Editing a minibinder against a DUF3304 domain-containing protein

The target, a DUF3304 domain-containing protein from Pseudomonadota: MLLAVLLTGCKAESESPTAEASMSAYNHTEDYIHQYYINGQWGGNSRPYGGGGKFTCCITYPRHWYPGLSATVRWTTSSGIPGGDDATETWHEKVVPIERYEKTGTRLNVHFLPGGQVRLLIWNGAAGSEGYKGPDAPVKPEGWPPPRPPRLPDAQPEPTQQEPQP

The starting binder, 82 residues long: NPAEDAYLEEQALASQRYFQEHLRKFEADPTPKNIRLARLIKRLLLYIFDAHDDYTQGKLSAEGFFQVLRDYRAELERAMAQ

Folding the sequences together gives this model.
């Protein structure tokens, strides 16, 4: 009796209460995302209007979705506009719901959206794949990147000699 | 080769777990050495992304990719020993 119950329990142990997913960021903004963390797990970086090709291991999440399921997202931004200050990072933090999934997936797609919005979706593929309920991959706006502003001439008294052009 | 790609992906994920465990440890105790080690790990993880891209483009063999993973693990271990 007890031994047979233990063998039945061994079948149940083949299904873990949690699953793992690699993190992949999609940046729908003009900012560099210098780095991001999901529940303290470092996820990497994302260029303005970039993403979908790189991922980091791993986020642990429940096998079965439930209402109120969320993660803490921390990330830094700096200007992605040519000539802007890309050295000073600004930190952001938000508790973000993990959107409903019907089954486990191998990826956590992290979407950084304008206005500091963030969406988190578990899926078995890239943004825009069949059945995906999140945003498509980022689309660069018309004219991105804007032209780099010309540098003002150096006011120092430079010699008038010009080196032969290369 | 789907079977080779699957095996390579599994080994890449296992390697990333190793680096991420150390990263969490060092960031939880931010001595000057541990801050330096955390920065190293982040750089190595970004280089692993580049090596994986090279593999998928045919610029790097599967064995070359595994050597990158071993070399970077050894680099972190040397830095930790200092």
């Amino acid at each position: 009796m007890l031994l047979a119950v233990l063998l039945t329990g061994c079948k149940a142990e083949s299904e873990s209460p949690t699953a793992e997913a690699s993190m992949s960021a999609y940046n729908h903004t003009e900012d560099y995302i210098h780095q991001y963390y999901i529940n303290g797990q470092w996820g990497g970086n994302s260029r303005p209007y970039g993403g979908g090709g790189k991922f980091t291991c791993c986020i642990t999440y429940p096998r079965h979705w439930y209402p109120g399921l969320s993660a803490t997202v921390r990330w830094t931004t700096s200007s992605g506009i040519p000539g802007g200050d890309d050295a000073t990072e600004t930190w952001h933090e938000k508790v973000v719901p993990i959107e409903r999934y019907e089954k486990t997936g191998t990826r956590l797609n992290v979407h950084f959206l304008p206005g500091g919005q963030v969406r988190l979706l578990i899926w078995n593929g890239a943004a825009g794949s069949e059945g995906y309920k999140g945003p498509d991959a980022p689309v660069k706006p018309e004219g991105w990147p804007p032209p780099r502003p010309p540098r003002l001439p150096d006011a120092q008294p430079e010699p008038t000699q010009q080196e032969p052009q290369p | 080769n789907p079977a080779e790609d699957a095996y390579l992906e599994e080994q890449a994920l296992a390697s990333q777990r190793y680096f991420q465990e150390h990263l969490r440890k060092f960031e939880a105790d931010p001595t000057p050495k541990n801050i330096r080690l955390a920065r190293l790990i982040k750089r190595l993880l970004l280089y692993i992304f580049d090596a994986h891209d090279d593999y998928t483009q045919g610029k790097l063999s599967a064995e070359g990719f595994f050597q990158v993973l071993r070399d970077y693990r050894a680099e972190l271990e040397r830095a930790m020993a200092q």

Two binder helices meet a patch of target strands and loops. Helix 1 runs past target F55, T56 and C57 toward Q41 and Y37, while helix 2 lies against target W42 and K54. All structures and binding outcomes here are computed, not measured.

Residues belong to the binder unless marked as the target's. Each trial edits the incumbent, the best design so far, and is judged against it.

Trial 1. Is Q20K predicted to be beneficial, detrimental or neutral?

Result: Detrimental. On helix 1, Q20 hydrogen-bonds to target Q41 and the backbone of target W42 and C57. Lysine keeps the backbone bonds but loses target Q41. The binder also shifts, parting Q16 from target T56 and breaking the salt bridge between D50 and target K54. A neutral amide, which both donates and accepts hydrogen bonds, may fit here better than a longer, charged side chain.

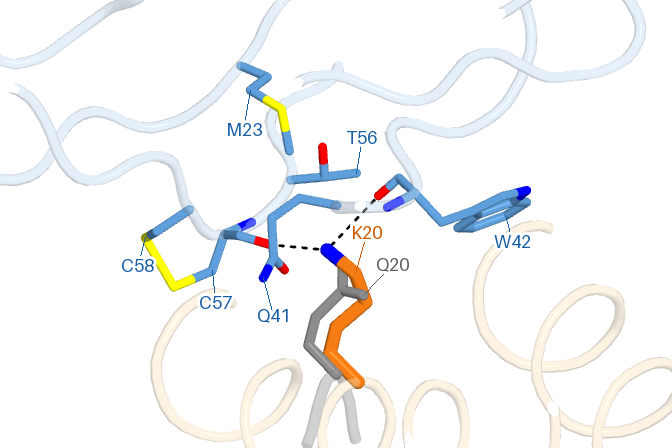
Q20K near target Q41, W42 and C57, with the old side chain gray, the new one orange and target residues blue. In every panel, a dashed line is a polar contact in that particular model; only those that persist from model to model count as bonds in the text.

Trial 2. What is the predicted effect of E27Y on binding?

Result: Negative, strongly so. E27 on helix 1 hydrogen-bonds to target Y37 and rests against it. With tyrosine, the binder has no reliable placement. The ring may be too bulky to stand in for the carboxylate.

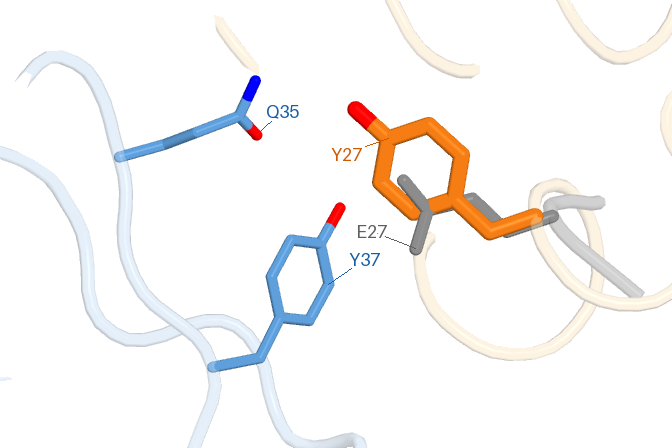
E27Y, overlaid on the earlier pose, near target Q35 and Y37.

Trial 3. After F49M, is the binder expected to attach better?

Result: Yes, far better, and this becomes the incumbent. F49 on helix 2 lies against target K54 and T56. Methionine keeps both and also reaches target F55. A flexible, nonpolar chain probably follows this loop more closely than a rigid ring can.

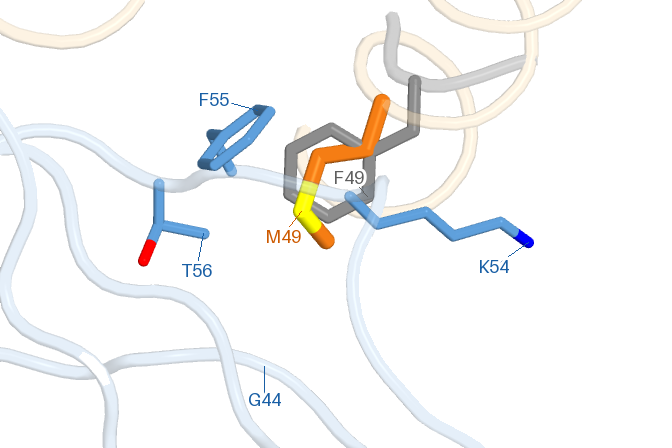
F49M beside target K54, F55 and T56.

Trial 4. Is the R17M+Q20H+E27I+K42R version a better predicted binder than the incumbent?

Result: No, a much poorer one. In the incumbent, R17 forms a salt bridge with target E20, while K42 hydrogen-bonds to target Q35 and Y37 and leans on target W42. The edits put these links at risk along with those of Q20 and E27. The variant's position is uncertain, and no single edit can be blamed.

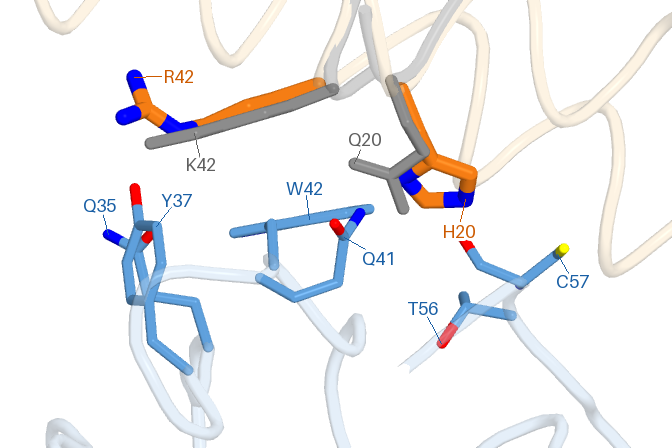
K42R and Q20H, overlaid on the earlier pose, near target Q35, Y37, Q41 and W42.

Trial 5. Does Q20N help or harm predicted binding?

Result: It harms it greatly. Asparagine keeps the amide but is a carbon shorter, and no dependable pose emerges. In this version of the binder, it may fail to span target Q41 and the backbone of target W42 and C57.

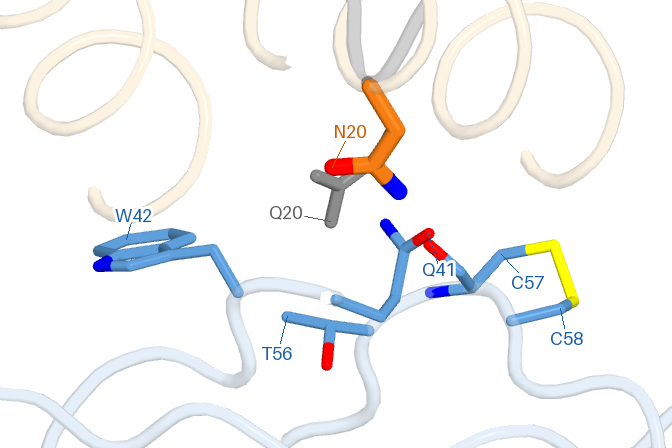
Q20N, overlaid on the earlier pose, near target Q41, W42 and C57.

Trial 6. Is R17I+R24K+K42E+D53S neutral for predicted binding?

Result: No, it is highly detrimental. Beforehand, R24 hydrogen-bonds to target Q41 and D53 only grazes target K54. The new contacts cannot be read with confidence. However, isoleucine cannot form a salt bridge with target E20, and K42E reverses the charge beside target Y37 and W42, so either could contribute.

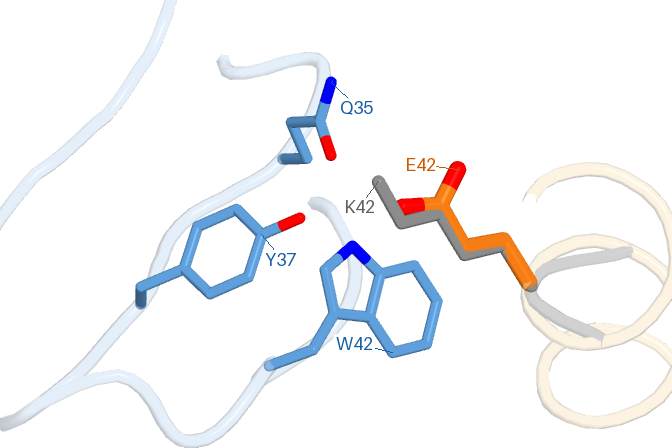
K42E, overlaid on the earlier pose, near target Q35, Y37 and W42.

Trial 7. Which label fits the prediction for R17S+K42H+L45F+L46F: beneficial, detrimental or neutral?

Result: Detrimental, by a wide margin. K42, L45 and L46 on helix 2 all rest against target W42. Rings at these positions may crowd the tryptophan, while serine gives up the charge facing target E20. Without a trustworthy pose, both explanations are tentative.

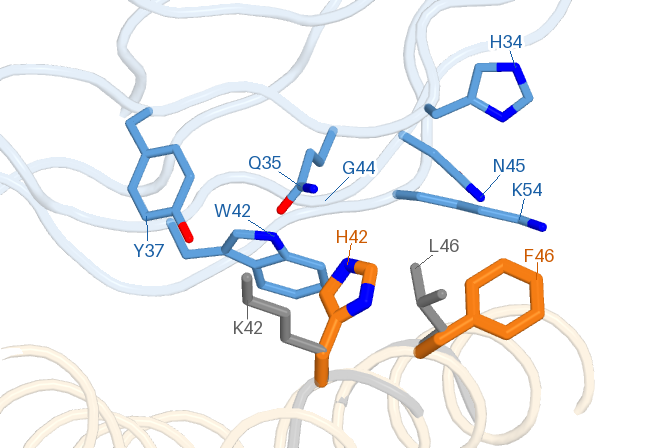
K42H and L46F, overlaid on the earlier pose, near target Y37, W42 and N45.

Trial 8. What is the modelled effect of L46Q on binding?

Result: Positive. The edit joins F49M in the incumbent. Position 46 trades nonpolar contact with target W42 for a hydrogen bond to target N45, and D53 settles against target K54. The position seems to border both aromatic and polar surface, giving an amide a partner.

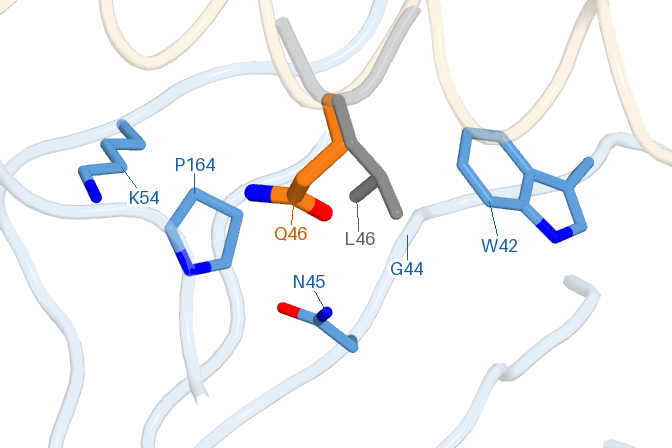
L46Q beside target W42, N45 and K54.

Trial 9. Is the binder predicted to attach better after R17V?

Result: No, far less well. R17 on helix 1 pairs with target E20 and lies along target C57. Valine, short and uncharged, loses the salt bridge and only brushes the cysteine. This single edit suggests that arginine's charge, reach or both matter.

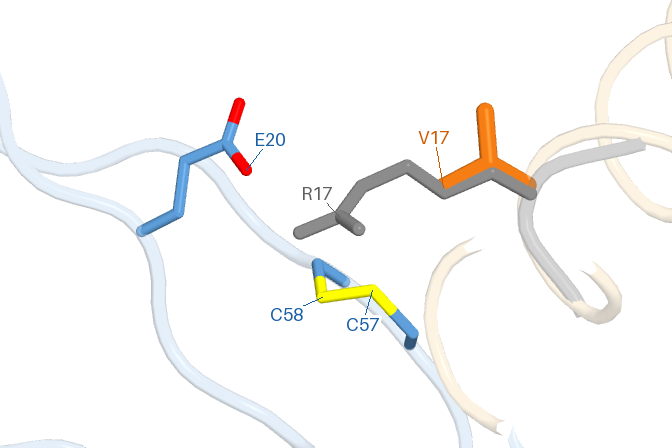
R17V beside target E20 and C57.

Trial 10. Is the Q20N+Q46L+Y47G+D53Y version expected to bind better than the incumbent?

Result: Yes, and it becomes the incumbent. N20 still bonds to target Q41 and the backbone of target C57, though no longer to that of target W42. L46 gives up its hydrogen bond and nestles against target W42, G44 and N45. Y53 covers target G53 as well as K54, plausibly because a broad ring suits the exposed backbone at a glycine. Position 47 has no lasting target contact before or after.

Q20N is harmful in trial 5, and Q46L undoes the edit of trial 8, so context appears to matter. The gain belongs to the combination.

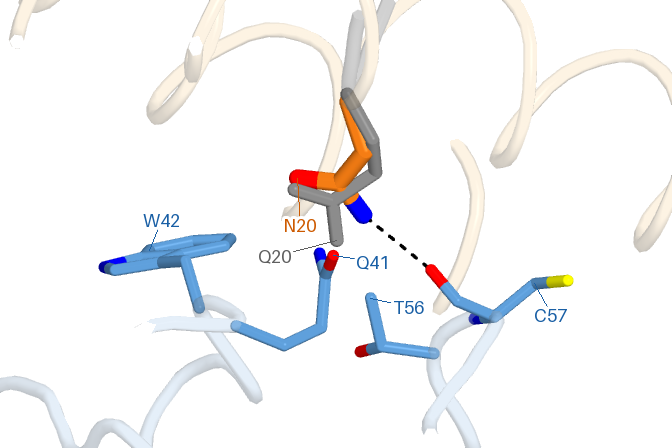
Q20N beside target Q41, W42 and C57.

Trial 11. Plainly, does R24Y help or harm computed binding?

Result: Neither, really, so the incumbent stays. Tyrosine loses the hydrogen bond to target Q41 and merely skims target G40 and Q41. Meanwhile N20 switches from target Q41 to the backbone of target W42, which may compensate.

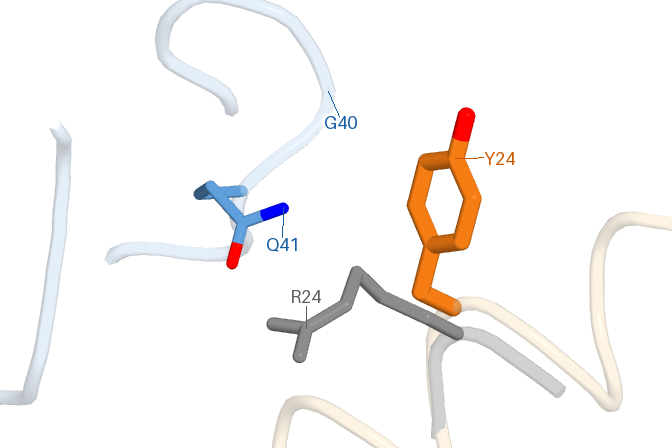
R24Y beside target G40 and Q41.

Trial 12. Is E9D+Q16K+R24H+L45M a neutral change in predicted binding?

Result: No, it is detrimental. The shorter D9 loses E9's salt bridge to target R107 and its contact with target F55. Q16 lies along target F55, T56 and C57, bonding to the backbone at both ends, whereas lysine keeps only the bond to target F55. H24 and N20 lose their bonds to target Q41, and L13 leaves target F55.

In return, M45 adds target T56, M49 reaches target K54, and N20 bonds to the backbone of target W42. The losses along helix 1 seem to outweigh these gains, though no edit is isolated.

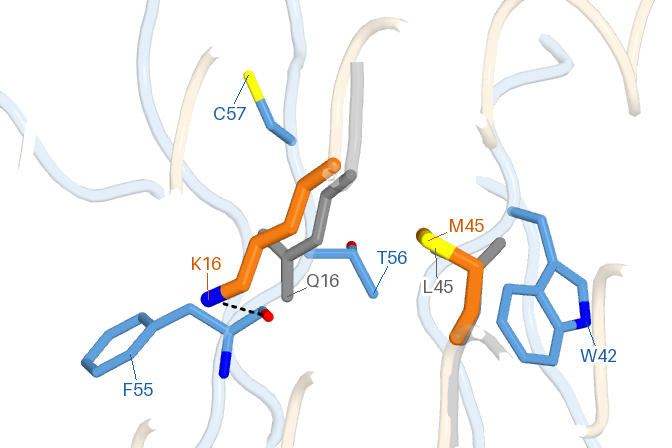
Q16K and L45M beside target W42, F55, T56 and C57.

Trial 13. Is N20L+R24L+K42L+D50Y computed to be beneficial, detrimental or neutral?

Result: Detrimental, severely. Leucine side chains cannot supply the hydrogen bonds to target Q35, Y37 and Q41, and tyrosine lacks the charge that pairs D50 with target K54. The variant finds no convincing placement, perhaps because so much polar contact goes at once.

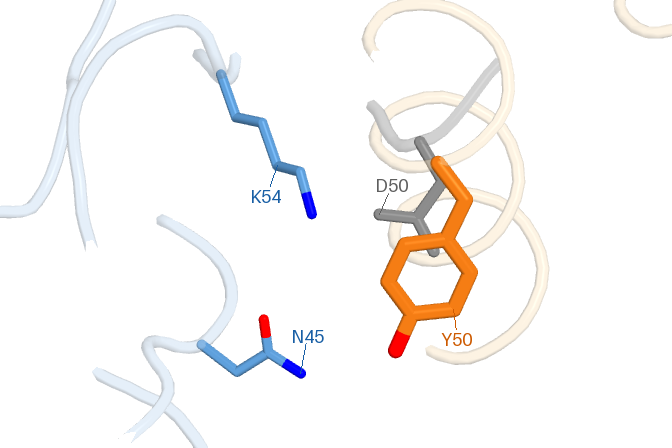
D50Y, overlaid on the earlier pose, near target N45 and K54.

Trial 14. What effect is L8V+A12Q+A51S+Y53I expected to have on binding?

Result: Neutral, and the edits are not kept. Positions 8 and 51 have no consistent target contact in either form. Q12 touches target F55 as alanine does, I53 covers target G53 and K54 as tyrosine does, and M49 gains contact with target K54. Position 53 apparently does not require a ring.

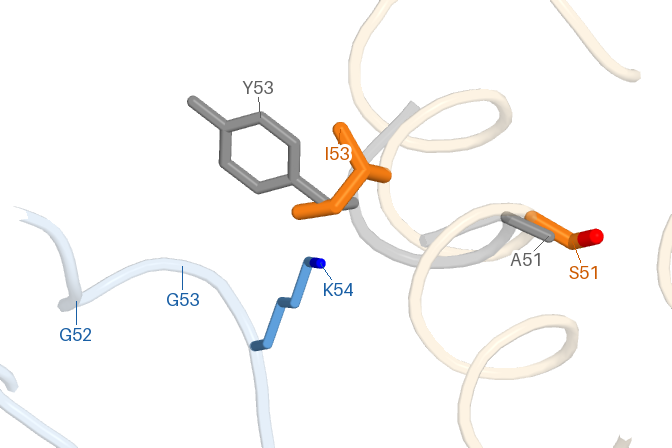
Y53I and A51S with target G52, G53 and K54.

Trial 15. After N20Q, is the binder modelled to attach better?

Result: No, about as before, so N20 stays. Glutamine keeps asparagine's contacts and regains the backbone bond to target W42. This suggests that Q20N is not the source of the gain in trial 10. The contacts do not explain why length matters in trial 5 but not here.

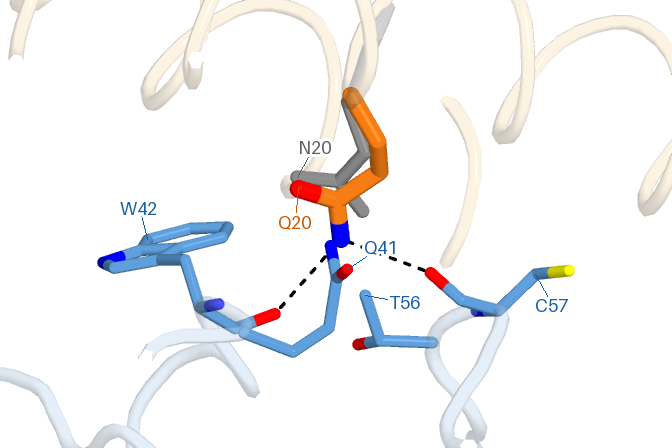
N20Q beside target Q41, W42 and C57.

The best design is that of trial 10, which differs from the start by Q20N+Y47G+F49M+D53Y and is predicted to bind far better.

Its sequence: NPAEDAYLEEQALASQRYFNEHLRKFEADPTPKNIRLARLIKRLLLGIMDAHYDYTQGKLSAEGFFQVLRDYRAELERAMAQ

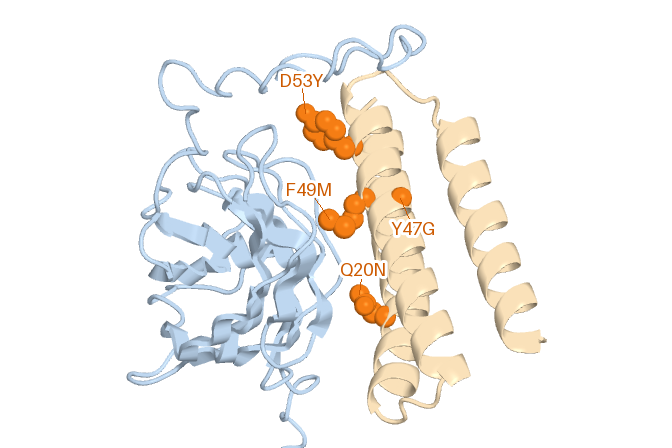
The final complex, with the target pale blue, the binder pale orange and side chains that differ from the start as orange spheres.

On helix 1, the predictions favor arginine at 17 for target E20, glutamate at 27 for target Y37, and an amide at 20 for target Q41 and the nearby backbone. Glutamine is the safer amide, since asparagine depends on context. Q16 along the target loop and E9 opposite target R107 also look useful, though they are edited only together with others. Position 24 tolerates tyrosine.

On helix 2, they favor flexible methionine at 49 against target F55. The best design surrounds target W42 with L23, K42, L45 and L46, although glutamine at 46 does better in one setting. Combined edits give weaker support to lysine at 42, an acid at 50 for target K54, and a sizeable packing side chain at 53. The predictions argue against valine at 17, lysine at 20, tyrosine at 27, and replacing several polar contacts with nonpolar side chains at once.